Student: The target is a GNAT family acetyltransferase from unclassified Moritella.

Its sequence: MKLVIGNDPELIGKARKIRHSVFVTEQGIPSQLDSDGLDDGAYHALMTQGDDLVGTARLTLVSPTHATLARVSIMSDFRGQGLSTTLISSLVNKAKELNLNRIEIHAHKNLKHYYESLDFSYIKDAGSVAEHPLIEMHLKLNPE

The starting minibinder: NMEELQRGFQRFSEKNGRAMRRLVRRLQELIASGDDSDAVRGEMERIERELRELRDAHDAYAASYVKRIKKERAKQ

Tutor: All structures here are computer models, and effects on binding are predicted from them, not measured.

Student: The first candidate changes binder Met20→Tyr. The methionine, in helix 1, rests against target Asp36 and Leu38. What happens?

Tutor: It ranks lower, so the starting design remains our reference, the best so far. Tyrosine keeps target Leu38 and hydrogen-bonds to the Leu61 backbone, but loses Asp36. The binder shifts, trading contacts elsewhere, which suggests the ring is too bulky for the original fit.

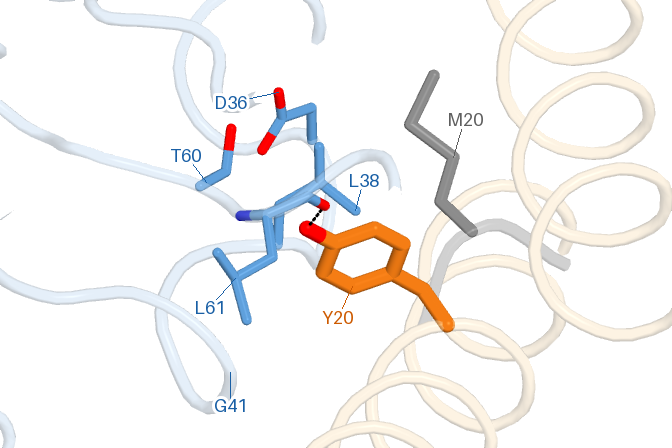
Met20→Tyr near target Asp36, Leu38 and Leu61, with the old side chain gray, the new one orange and target residues blue. Throughout, dashed lines are the polar contacts of just the one model drawn; the text counts only contacts that most of the models share.

Student: What about Arg55→Lys/His58→Ala in helix 2? Binder Arg55 forms a salt bridge with target Glu104 and a hydrogen bond with His106, while binder His58 touches target Leu33 and hydrogen-bonds to its backbone.

Tutor: Predicted binding is far weaker, with no reliable placement of the binder. Lysine keeps the charge but has less reach and hydrogen-bonding capacity, and alanine removes the ring. Either loss could be responsible.

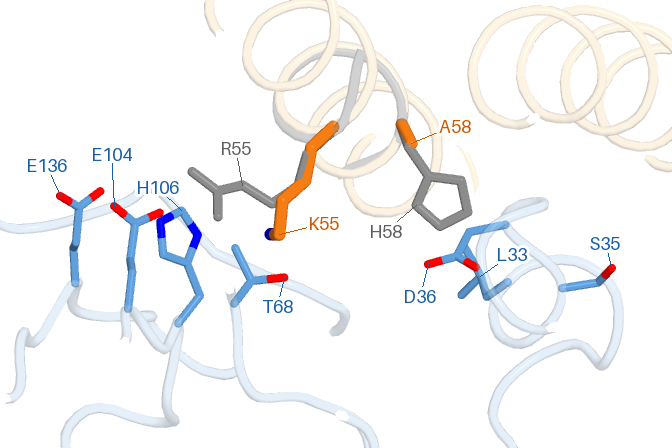
Arg55→Lys/His58→Ala laid onto the reference pose, with target Leu33, Glu104 and His106.

Student: Binder Asp59 only grazes target His106. How does Asp59→Glu fare?

Tutor: Predicted affinity increases, and this becomes the reference. Glutamate lies against target His106 and hydrogen-bonds to it, probably because the extra methylene brings its carboxylate within reach. Binder Arg55 also gains a salt bridge to target Glu136.

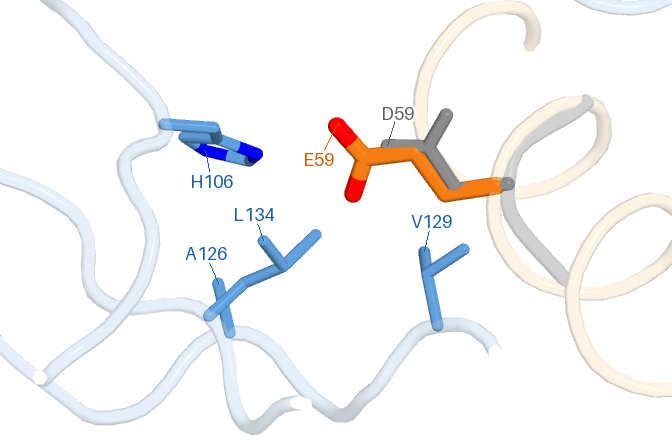
Asp59→Glu beside target His106 and Val129.

Student: Next is Met44→Glu/Val66→Leu in helix 2. The methionine touches target Pro64, and the valine target Ala130.

Tutor: The pair ranks higher, and both changes carry forward. Glutamate still meets target Pro64, while leucine spans target Pro30 and Ala130. Binder Glu48 settles against target His66, though binder Ser13 loses its hydrogen bond to the target's Ser35 backbone. Leucine's wider nonpolar contact may help, but neither change can be credited separately.

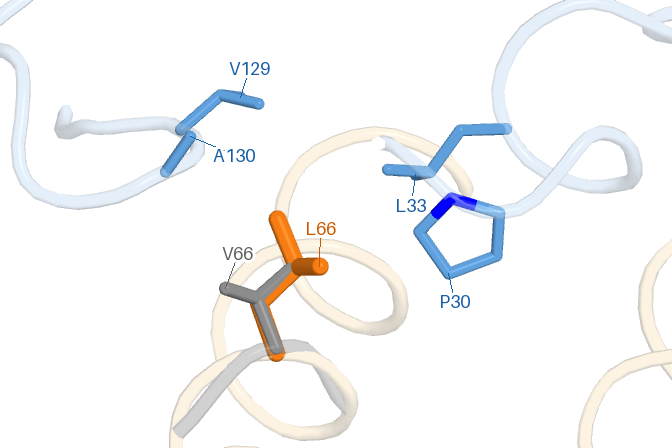
Val66→Leu with target Pro30 and Ala130.

Student: And Ile31→Met in helix 1, where isoleucine leans on target Pro64?

Tutor: It is predicted to be tolerated, ranking about the same, so the reference stays. Methionine reaches target Leu61 as well as Pro64, but binder Lys70 loses its salt bridge to target Glu131. These effects may cancel.

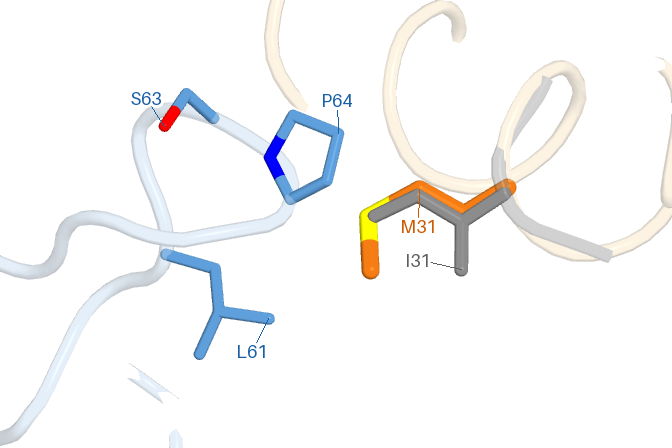
Ile31→Met near target Leu61 and Pro64.

Student: Binder Arg21 makes only glancing contact with target Gly37 and Asp40. What does Arg21→Trp do?

Tutor: It gives a poorer predicted binder and is dropped. Tryptophan skims the same residues, so the contacts don't explain it. Losing a positive charge near target Asp40 is one possibility.

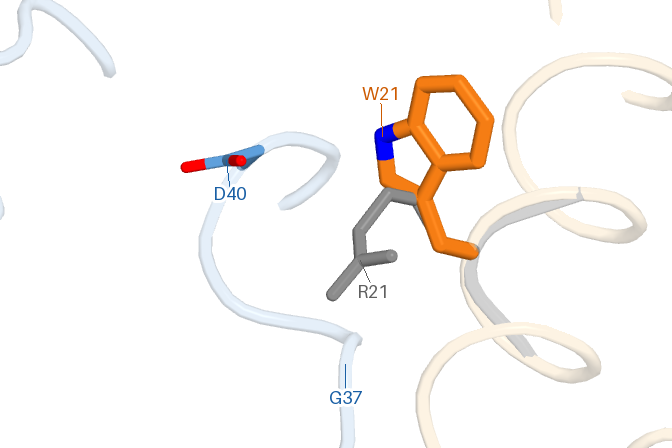
Arg21→Trp with target Gly37 and Asp40.

Student: Take Leu27→Ile/Arg55→Leu. Binder Leu27 sits against target Leu61, Val62 and Ser63, and binder Arg55 now engages target Glu104, Glu136 and His106.

Tutor: This candidate ranks far lower, and no convincing complex emerges. Leucine cannot replace arginine's salt bridges or hydrogen bond, a plausible cause, though isoleucine's different branching could also disturb the fit at binder position 27.

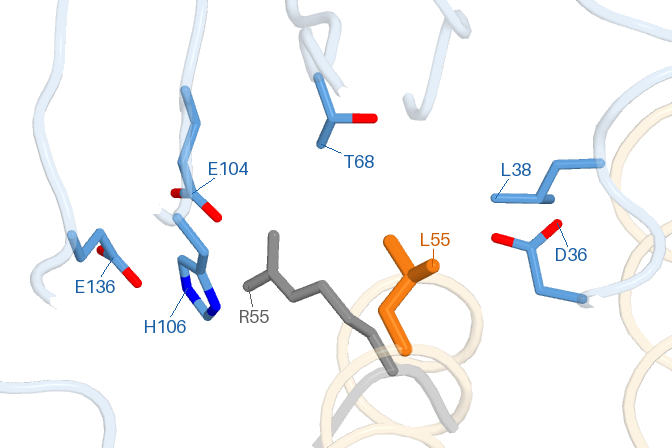
Arg55→Leu laid onto the reference pose, with target Glu104, His106 and Glu136.

Student: What about Glu59→Gly, at the binder glutamate that hydrogen-bonds to target His106?

Tutor: Predicted affinity decreases sharply, and the binder's position becomes uncertain. Glycine has no side chain to reach the histidine and may also loosen helix 2. Glutamate thus outranks both shorter residues here and stays.

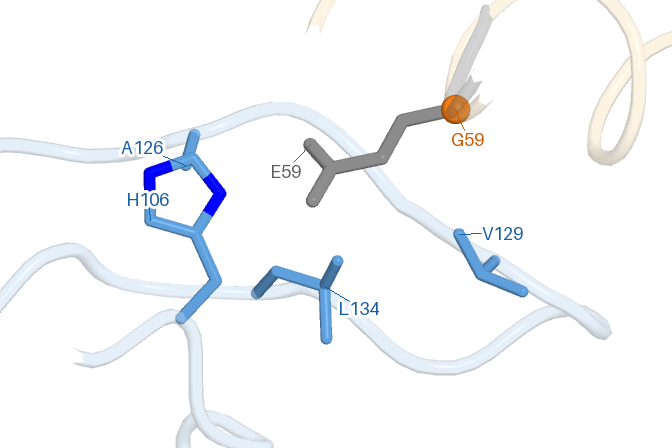
Glu59→Gly laid onto the reference pose, near target His106 and Val129.

Student: Then Leu27→Asp, where the binder's leucine covers target Leu61, Val62 and Ser63?

Tutor: That is predicted to be very damaging, with no dependable bound arrangement. A short, charged side chain probably covers this largely nonpolar patch poorly, and burying a carboxylate means stripping away its water.

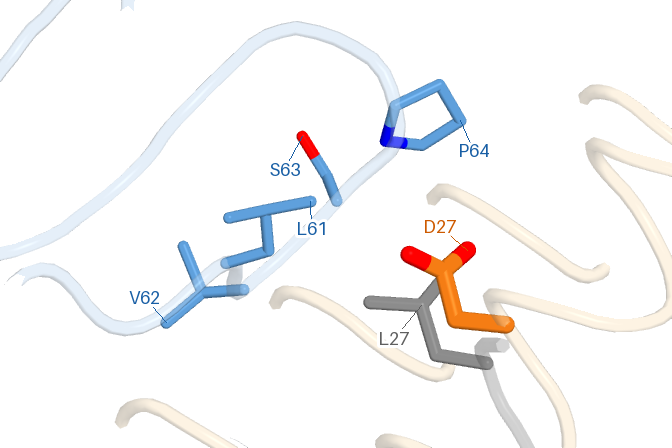
Leu27→Asp with target Leu61, Val62 and Ser63.

Student: And Leu27→Arg, replacing the same leucine on the same patch?

Tutor: It too is a far poorer predicted binder, without a settled placement. Since both a short acid and a long base fare badly, the site appears to need a hydrophobic side chain. The reference keeps leucine.

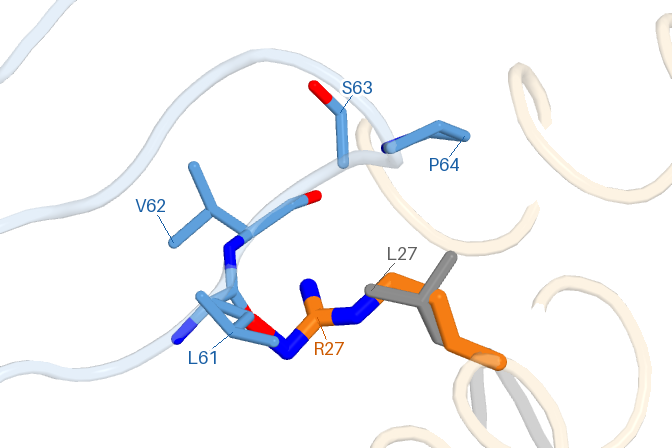
Leu27→Arg beside target Leu61, Val62 and Ser63.

Student: Binder Glu48 touches target Val62, Ser63 and His66, hydrogen-bonds to that histidine and forms a salt bridge with target Arg102. How does Glu48→Gln compare?

Tutor: It ranks far lower, and its contacts cannot be assigned reliably. Glutamine is nearly the same size and can still hydrogen-bond, so the likely loss is the negative charge facing target Arg102.

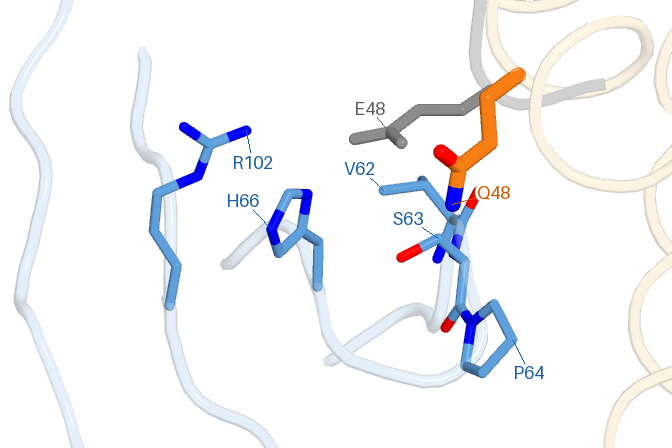
Glu48→Gln laid onto the reference pose, with target His66 and Arg102.

Student: What of Glu53→Arg? This helix 2 glutamate has no consistent contact with the target.

Tutor: Predicted affinity is essentially unchanged, and the reference stands. Arginine finds no steady partner either, although binder Ser13 regains its hydrogen bond to the target's Ser35 backbone. The position probably faces solvent, where either charge is acceptable.

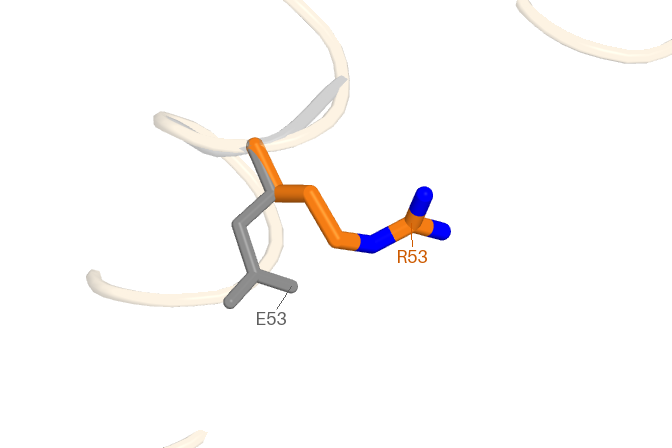
Glu53→Arg, with no target residue close enough to draw.

Student: Next comes Glu44→Val, where the binder's glutamate rests on target Pro64.

Tutor: Predicted binding is much weaker, so glutamate stays. Valine still touches the proline, but binder Glu48 loses its packing against target Val62 and His66. Methionine and glutamate are both longer and more helix-friendly, so valine's branching near the backbone may disturb the next helical turn.

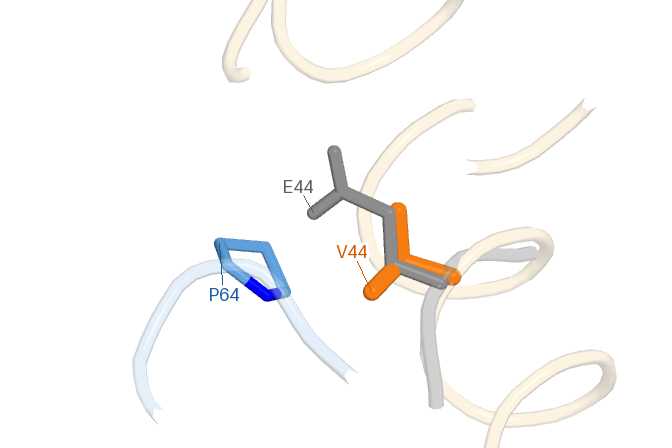
Glu44→Val beside target Pro64.

Student: Binder Val24 lies against target Gly41. What happens with Val24→Ala?

Tutor: The candidate ranks far below the reference and has no well-defined docking. Glycine offers no side chain, so the binder presumably has to supply the bulk here, and alanine may leave a gap.

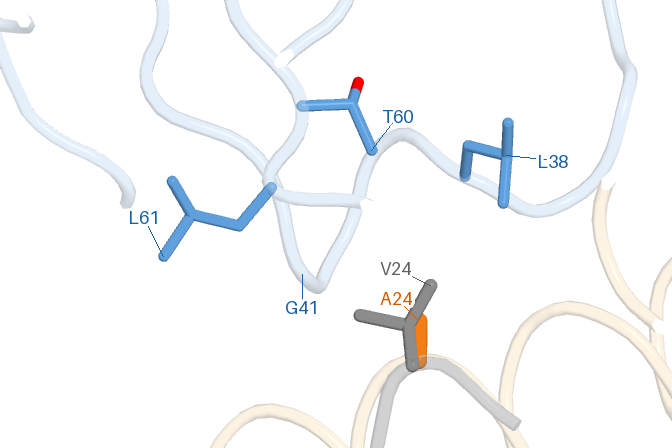
Val24→Ala near target Leu38, Gly41 and Leu61.

Student: Consider Glu48→Thr/Leu51→Thr. Both original binder residues touch target Val62, and the glutamate also engages target Ser63, His66 and Arg102.

Tutor: Together they are predicted to be severely damaging, leaving no trustworthy pose. The threonines remove the charge facing target Arg102 and probably reduce nonpolar cover over target Val62. Since changing binder Glu48 alone can be so costly, Leu51's share is unknown.

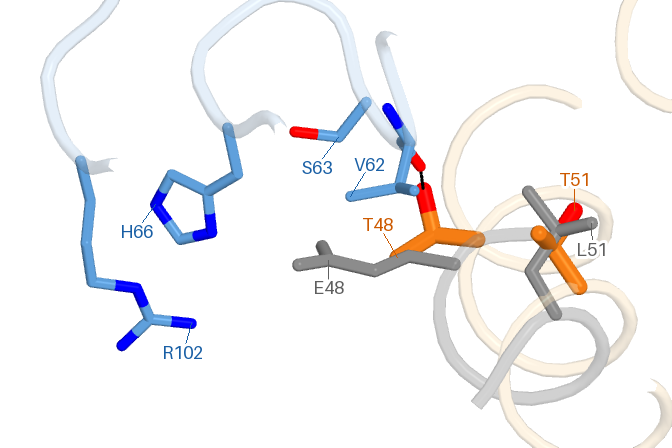
Glu48→Thr/Leu51→Thr with target Val62, His66 and Arg102.

Student: In the reference, binder Gln10 in helix 1 just brushes target Gln32. What about Gln10→Asp?

Tutor: The change is predicted to be advantageous and joins the reference. Aspartate hydrogen-bonds to target Gln32. Glutamine does so too in the starting design, but a shorter, charged acceptor may hold the target's amide more steadily.

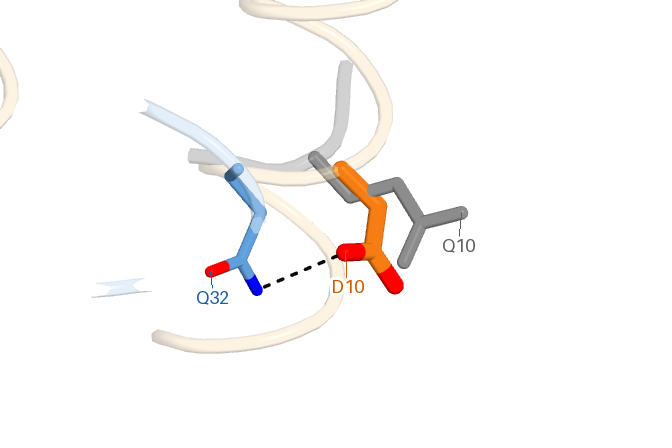
Gln10→Asp beside target Gln32.

Student: And Ile31→His, at the binder isoleucine touching target Pro64?

Tutor: Predicted affinity decreases greatly, and the binding geometry is unresolved, so isoleucine stays. With methionine tolerated here, the likely problem is a polar, rigid ring where the proline suits a nonpolar partner.

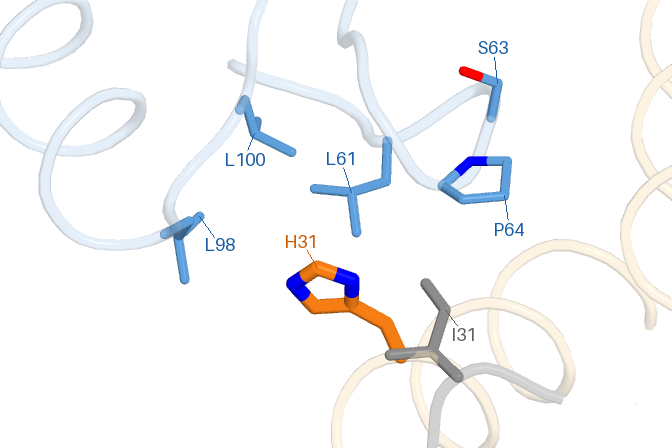
Ile31→His near target Leu61, Pro64, Leu98 and Leu100.

Student: Which design is best overall?

Tutor: The one carrying Gln10→Asp/Met44→Glu/Asp59→Glu/Val66→Leu. It ranks far higher than the start, and its interface is confidently modelled.

Its sequence: NMEELQRGFDRFSEKNGRAMRRLVRRLQELIASGDDSDAVRGEEERIERELRELRDAHEAYAASYLKRIKKERAKQ

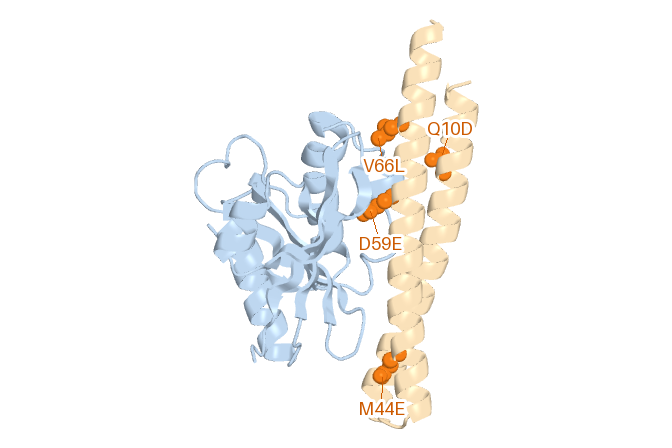
The final complex, with the target pale blue, the binder pale orange and side chains that differ from the start as orange spheres.

Student: What does this target want from a binder?

Tutor: The predictions favor hydrophobic cover along target Leu61 to Pro64, from binder Leu27 and an isoleucine or methionine at 31, with Leu51 alongside. They also favor valine over alanine at 24, although its contact with target Gly41 is not evident in the final model.

Beside that patch, they favor matched charges: binder Glu48 against target Arg102, and binder Arg21, which forms a salt bridge with target Asp40 in the final model. Binder Arg55 against target Glu104 and His106 looks important too, though that evidence comes only from paired changes.

Acids are preferred at binder position 10, facing target Gln32, and at 59, where glutamate ends up against target Val129 rather than His106. Binder Glu44 on target Pro64 and binder Leu66 on target Pro30 and Ala130 are favored as a pair.

On the binder, the predictions argue against charge at 27, histidine at 31, large aromatics at 20 and 21, valine at 44, glycine at 59 and neutralizing Glu48.